Interviewer: The target is a bacterial JAB domain-containing protein, with this sequence: MSKQEVCLLIGRDETVLWCDASDSPVLLPDSRARWEAIWRWRHELVEVAHSHPEGPLGFSSEDETTMAALTQALGRAPRFSVVAPEGMVARVEGQDVHVPDEPWWTEPLREASGMCPAGRPLSSGDATAPSSPRGAGP

The starting minibinder is: MDELKEIVRRYKNGELTPKEFNRALVIVVLKAYAAGGEEAKELADKFPKLREEYKEDYEEERRRNQ

In silico complex, binder last:
């Protein structure tokens, strides 16, 4: 399974506005479609999320450049977040915070990014496989 | 691709709310990325076009909930 960086544009109510996978670590110069999507939905855009399939759980220098460019172009900073195998971090009002209560889209984002538990899980068998949840509706 | 057509069919038949439609579409696209190959790129290109076609339903439901 190959690993890839996946980007989601998130609107209100955890609605996903757009998604793609990128071979490039730089969001703007190498992804015209992503940039056009950001501009098209800029008034609905709440969060820009992307994955680090092999970590680290945090923003790289390339991420900093991209976030600054987006903030300048939009005239405001949406929420920025990184999803890695071990967790999620968001930049909120200039501070990076862990997000322990993750939105619904992080699980499919991790799958799309090729994230598996790092190395081999130590659990006995597939005890982590979800049984049919009884308390979670559609 | 067949999953996408099924989700669209269910939405047009009133079986899904706009939020459920969005979630179902996203899951199909992201699953295709997980599997790899050219289908993921094709689906990712269709996703914004589908959203554009049904965005009025999203906006109308949002107004009703405000």
């Amino acid at each position: 399974m190959s690993k890839q960086e996946v980007c989601l544009l998130i609107g209100r109510d955890e609605t996903v506005l757009w998604c793609d996978a990128s071979d490039s670590p730089v969001l703007l110069p190498d992804s015209r479609a992503r940039w056009e999507a950001i501009w098209r939905w800029r008034h609905e855009l709440v969060e820009v999320a992307h994955s680090h399939p092999e970590g680290p759980l945090g923003f790289s220098s390339e991420d900093e450049t991209t976030m600054a460019a987006l903030t300048q172009a939009l005239g405001r900073a949406p929420r920025f977040s990184v999803v890695a195998p071990e967790g999620m971090v968001a930049r909120v009002e200039g501070q990076d915070v862990h997000v322990p209560d993750e939105p619904w889209w992080t699980e499919p984002l991790r799958e799309a990014s090729g994230m598996c538990p790092a190395g081999r899980p130590l659990s006995s068998g597939d005890a982590t496989a979800p049984s049919s949840p009884r308390g979670a509706g559609p | 691709m067949d999953e996408l057509k099924e989700i669209v069919r269910r939405y047009k038949n009133g079986e899904l709310t706009p939020k459920e439609f969005n979630r179902a579409l996203v899951i199909v696209v992201l699953k295709a990325y997980a599997a790899g190959g050219e289908e993921a790129k094709e689906l990712a290109d269709k996703f914004p076009k589908l959203r554009e076609e049904y965005k009025e339903d999203y906006e109308e439901e949002r107004r009703r909930n405000q």

All structures and binding changes here are computed predictions, not laboratory measurements.

What is the net effect of the binder edit A34W?

Designer: A large net loss in predicted binding. Ala34, on the binder's second helix, only grazes the target's Met1, Glu111 and Ala112. With tryptophan there, the binder cannot be placed reliably, which suggests too little room for a bulky ring.

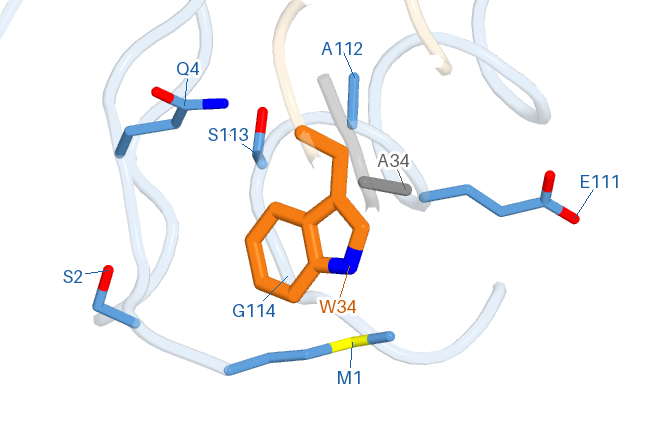
A34W, with the old side chain gray, the new one orange and target residues, including Met1, Glu111 and Ala112, blue. In every panel, a dashed line is a polar contact in that particular model; the discussion ignores those that don't recur across predictions.

Interviewer: If the working design acquires Y33L, which way does binding move?

Designer: Probably nowhere, so tyrosine stays. At this second-helix position, both residues rest against the target's Asp20 and Ala21 and hydrogen-bond to its Gln4. That bond uses the binder's backbone, which may be why the side chain can change.

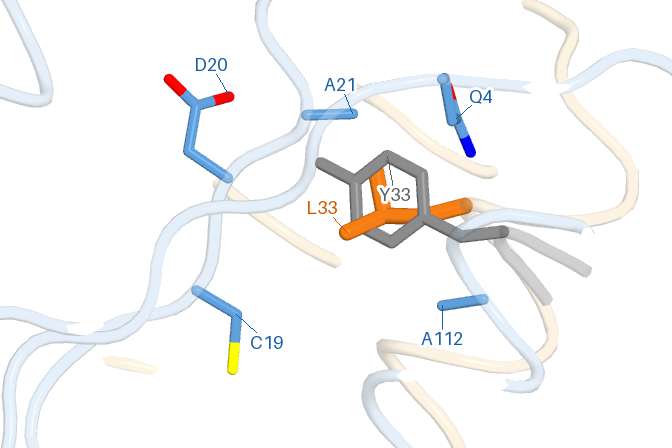
Y33L beside target residues Gln4, Asp20 and Ala21.

Interviewer: Does E52S undermine what the working design does well?

Designer: Yes, it weakens predicted binding. Glu52, on the binder's third helix, forms a salt bridge with the target's Arg40. Serine hydrogen-bonds to that arginine and touches the neighbouring Trp41, but these contacts apparently cannot replace the pairing of opposite charges.

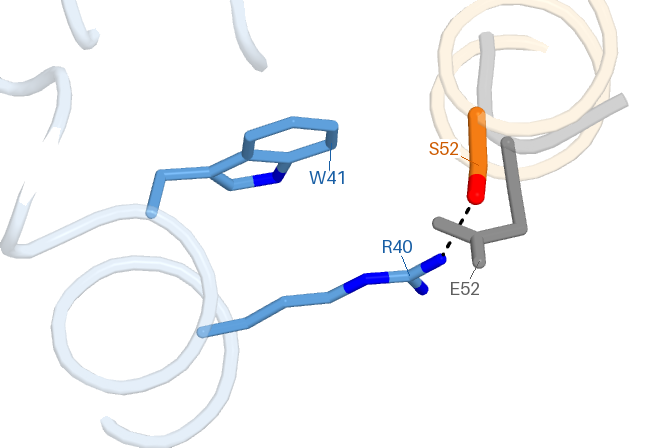
E52S with target residues Arg40 and Trp41.

Interviewer: Is the N22Y variant an improvement?

Designer: No, it is predicted to be a long step backward. Asn22, on the binder's second helix, lies against the target's Thr15 and Val16 and hydrogen-bonds to the backbone of Val16. Tyrosine leaves the binding arrangement uncertain. A short amide suits an exposed strand backbone, and a long aromatic side chain probably cannot reproduce that geometry.

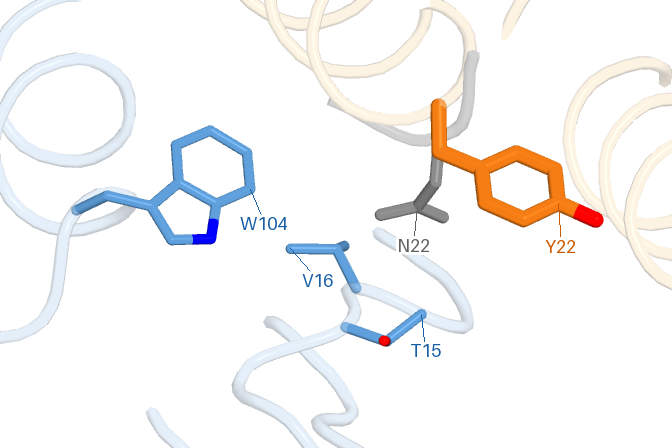
N22Y near target residues Thr15, Val16 and Trp104.

Interviewer: Predict the consequence of L30W for target engagement.

Designer: Probably much weaker engagement. Leu30, on the binder's second helix, nestles among the target's Leu8, Cys19, Pro108 and Ala112, where strands meet a helix. No dependable complex emerges with tryptophan, which is likely too large for this hydrophobic pocket.

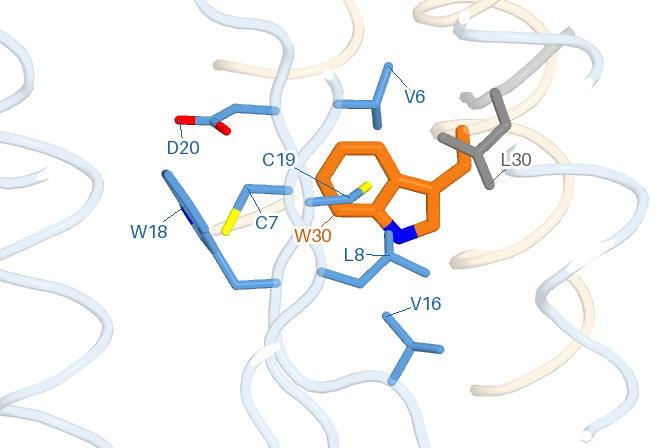
L30W overlaid on the earlier pose, near target residues Val6, Leu8 and Cys19.

Interviewer: What does V26N do to binding on balance?

Designer: It brings a large predicted loss. Val26, a helical turn from Leu30 on the binder, contacts the target's Val16 and Trp104. The variant has no clear docking position. Asparagine is similar in size, so the likely cost is placing a polar amide against a nonpolar surface.

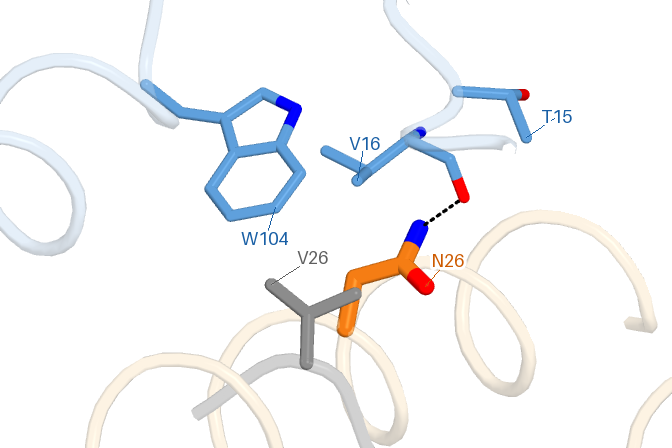
V26N beside target residues Val16 and Trp104.

Interviewer: Which direction would binding take with R51L?

Designer: It most likely stays flat, and arginine is retained. On the binder's third helix, Arg51 touches the target's Leu17 and forms a salt bridge with its Glu44. Leucine keeps only the Leu17 contact, while binder Lys55 gains one with target Trp41. The bridge seems dispensable, or else the new contact offsets its loss.

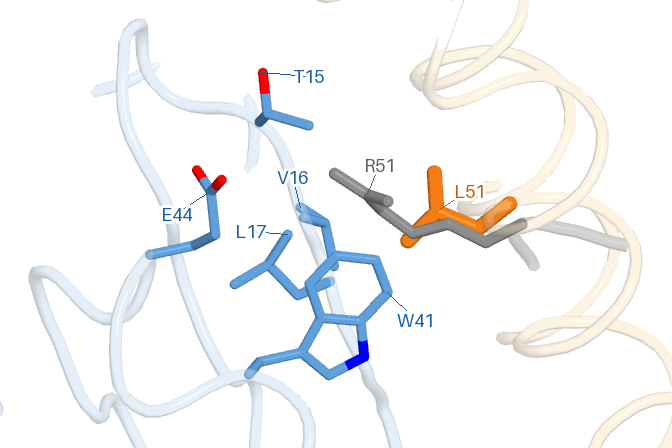
R51L with target residues Leu17, Trp41 and Glu44.

Interviewer: Does E52A compromise the working design?

Designer: Yes, predicted binding falls. Alanine gives up the salt bridge to the target's Arg40 and makes no lasting contact in its place. Since serine also falls short, the negative charge appears to be what matters.

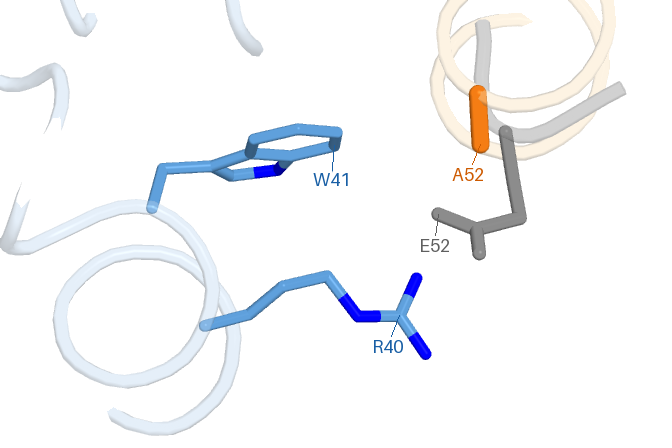
E52A beside target residues Arg40 and Trp41.

Interviewer: Does F47V improve on the working design?

Designer: No, it is a major predicted setback. Phe47, on the binder's third helix, lies along the target strand from Val16 through Cys19. With valine, the binder's placement becomes doubtful, plausibly because a small branched side chain cannot cover that stretch.

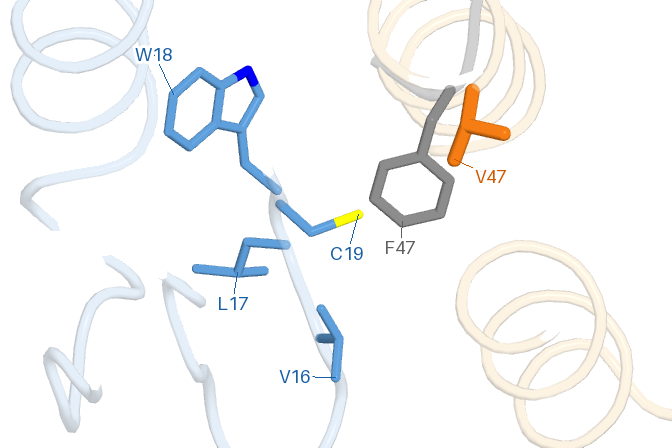
F47V overlaid on the earlier pose, with target residues Val16 through Cys19.

Interviewer: What do you expect of V26F for engagement?

Designer: Far weaker engagement, most likely. Valine's fit against the target's Val16 and Trp104 gives way to an unresolved complex. Phenylalanine is hydrophobic too, so size and shape seem to count as well as polarity.

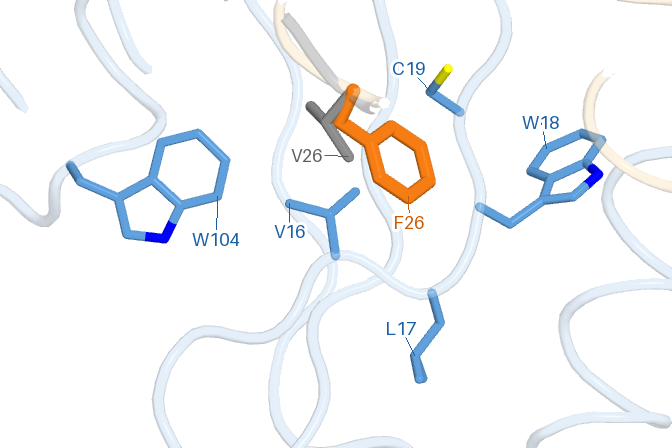
V26F near target residues Val16, Cys19 and Trp104.

Interviewer: What is the net effect of F47Y?

Designer: A predicted loss, though milder than with valine. Phenylalanine covers the target's Val16 through Cys19, whereas the tyrosine variant cannot be positioned with any certainty. The only addition is a hydroxyl, which may crowd the strand or be buried without a partner.

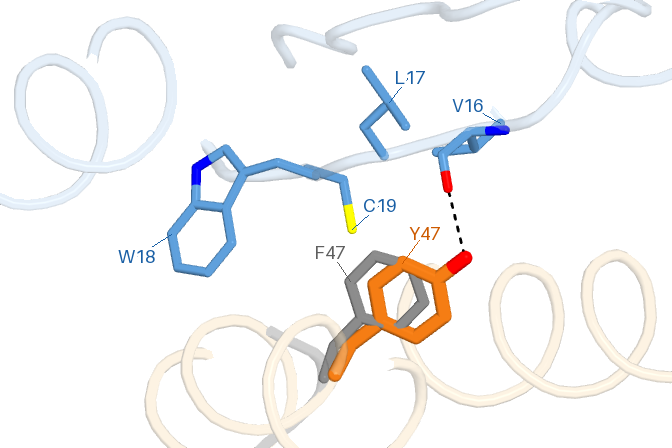
F47Y alongside target residues Val16 through Cys19.

Interviewer: Suppose the working design takes on V26W. Where does binding go?

Designer: Sharply downward, most likely. No trustworthy arrangement replaces valine's contacts with the target's Val16 and Trp104. Taken with asparagine and phenylalanine, tryptophan points to a site that needs something both small and nonpolar.

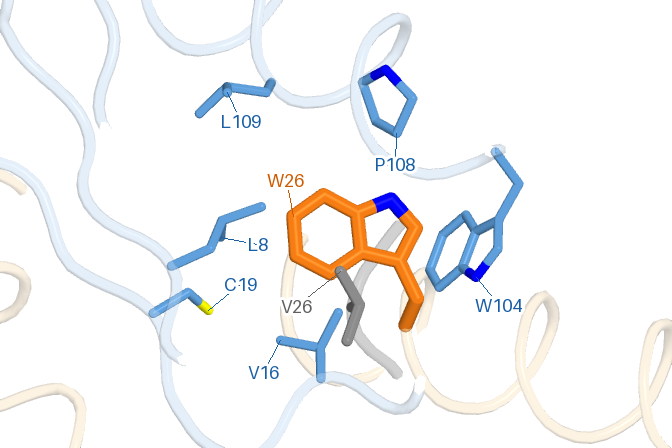
V26W overlaid on the earlier pose, near target residues Leu8, Val16 and Trp104.

Interviewer: Does Y33F undermine the working design's strengths?

Designer: No, it is predicted to build on them, and the edit is carried forward. Phenylalanine keeps the backbone hydrogen bond to the target's Gln4 and the contacts with its Asp20 and Ala21, and adds its Val6, Cys19 and Ala112. Shedding the hydroxyl seems to let the ring settle onto nonpolar surface that neither tyrosine nor the smaller leucine engages.

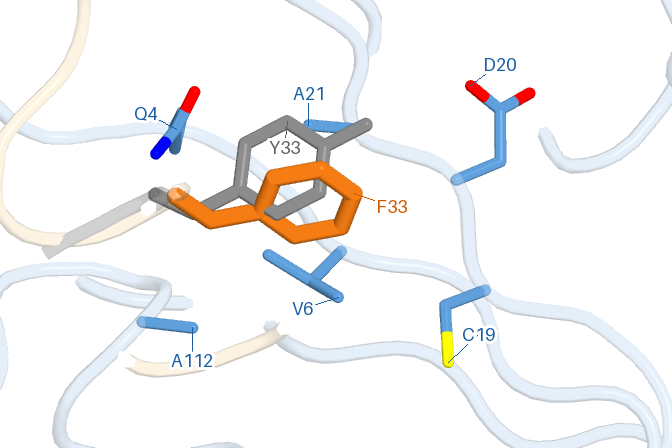
Y33F among target residues Gln4, Val6, Cys19 and Ala112.

Interviewer: Is R62Y an improvement on that?

Designer: Yes, a predicted improvement, and it joins Y33F in the working design. Arg62, late in the binder's third helix, sits near the target's Arg12, positive against positive. Tyrosine instead leans on target Arg12 and Asp13, and binder Lys19 gains a salt bridge to that aspartate. Trading repulsion for packing is the likely benefit.

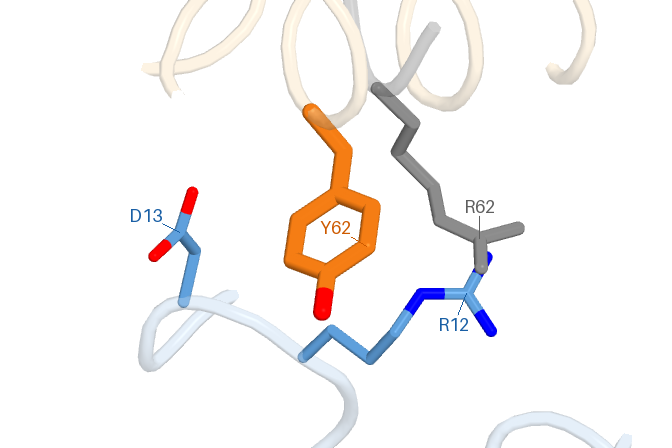
R62Y with target residues Arg12 and Asp13.

Interviewer: What is your prediction for engagement with K31I?

Designer: Probably much weaker engagement. Neither lysine nor isoleucine at this second-helix position makes steady contact with the target. The variant even gains contacts elsewhere, including binder Ile27 with target Trp104, so the contacts do not explain the drop.

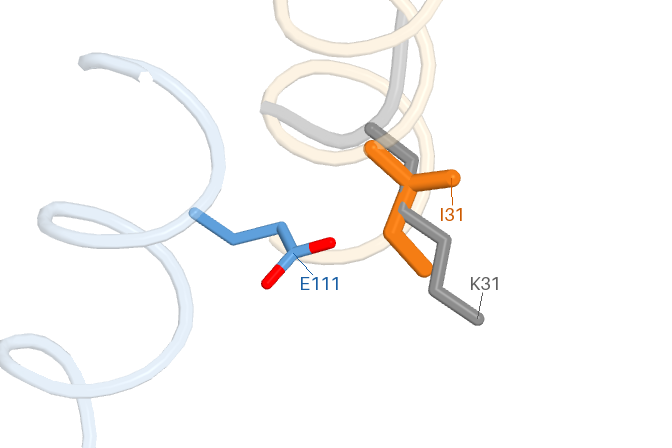
K31I shown with target residue Glu111.

Interviewer: On balance, what comes of F33Y?

Designer: A net loss in predicted binding, so phenylalanine stays. Restoring the hydroxyl preserves the links to the target's Gln4, Asp20 and Ala21 but loses its Val6 and Cys19. That supports the idea that this patch prefers a wholly nonpolar ring.

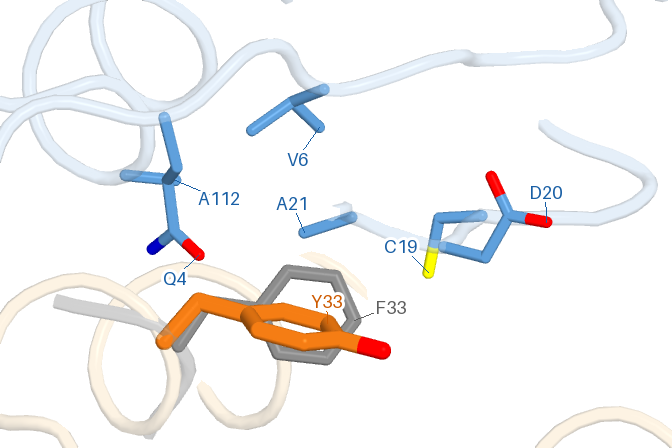
F33Y among target residues Val6, Cys19, Asp20 and Ala21.

Interviewer: Which way would E59K move binding?

Designer: Steeply downward, by the prediction. Glu59, on the binder's third helix, lies near the target's Glu44, another negative charge, while lysine finds no steady partner. Removing an apparent repulsion ought to help, so these contacts leave the loss unexplained.

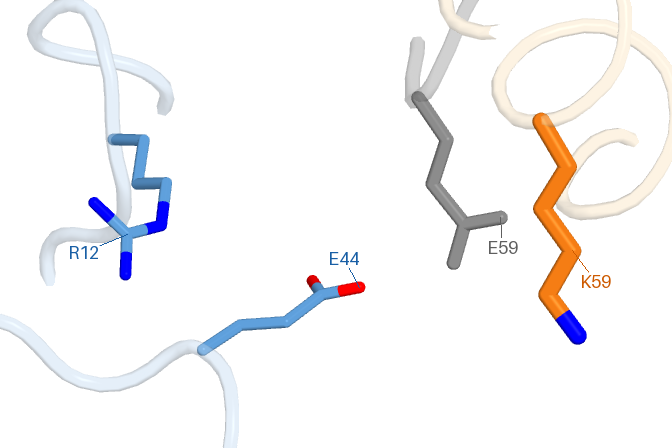
E59K with target residues Arg12 and Glu44.

Interviewer: Does L30F undercut the working design?

Designer: Yes, predicted binding suffers badly. Phenylalanine keeps leucine's contacts with the target's Leu8, Cys19, Pro108 and Ala112 and adds its Leu109. Binder Ile27 also reaches target Pro108, and binder Glu59 pairs with target Arg12. Extra contacts need not mean a better fit: as with tryptophan, the ring may overfill the pocket.

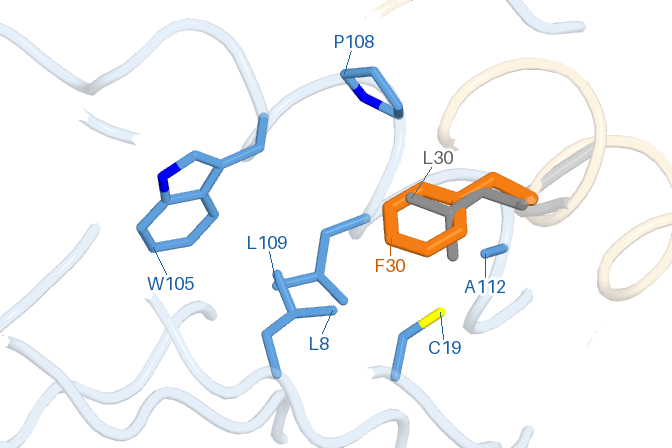
L30F with the old binder overlaid on the new pose, near target residues Leu8, Cys19, Pro108 and Leu109.

Interviewer: Is the K55A variant an improvement?

Designer: Yes, predicted binding improves, and the edit is kept. Lys55, on the binder's third helix, has no stable target contact in the working design, whereas alanine sits against the target's Trp41. Binder Glu52 regains its salt bridge with target Arg40, although binder Lys19 loses its bridge to target Asp13. Removing a long, positive side chain may ease the helix's approach to Arg40 and Trp41.

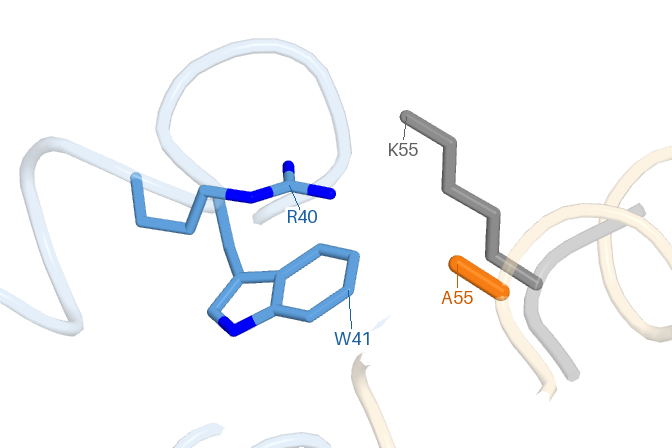
K55A beside target residues Arg40 and Trp41.

Interviewer: Which design comes out best overall?

Designer: Y33F/K55A/R62Y, which is predicted to bind far better than the starting design and has a confidently modelled interface. Its sequence is: MDELKEIVRRYKNGELTPKEFNRALVIVVLKAFAAGGEEAKELADKFPKLREEYAEDYEEEYRRNQ

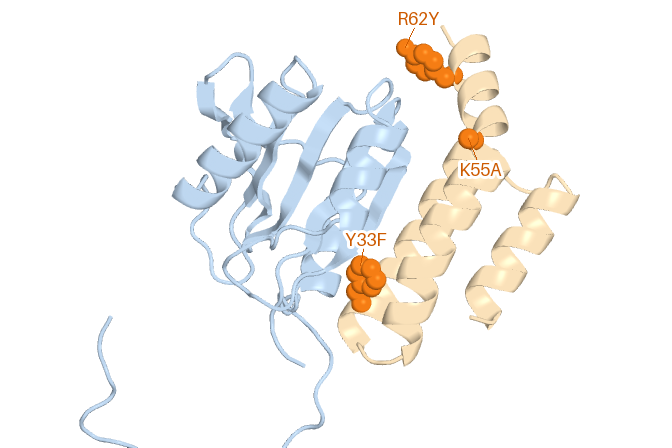
The whole final complex, with the target pale blue, the binder pale orange and the Y33F/K55A/R62Y side chains as orange spheres.

Interviewer: What does this target want from a binder?

Designer: The predictions favor a closely fitted hydrophobic core against the target's strand from Val16 to Ala21 and its nearby Trp104, Pro108 and Ala112. On the binder, that means a small nonpolar Val26, an aliphatic Leu30, and phenylalanine rather than tyrosine at positions 33 and 47.

Around that core, they favor binder Asn22 for its hydrogen bond to the target's backbone and a negative Glu52 facing target Arg40. Alanine suits binder positions 34 and 55, and a neutral tyrosine at 62 suits the target's Arg12, while position 51 accepts arginine or leucine.

They argue against aromatic bulk at binder positions 22, 26, 30 and 34, added polarity in the core, shrinking Phe47 and removing the charge of Glu52. They also favor keeping the binder's Lys31 and Glu59, even though their contacts give little sign of why they matter.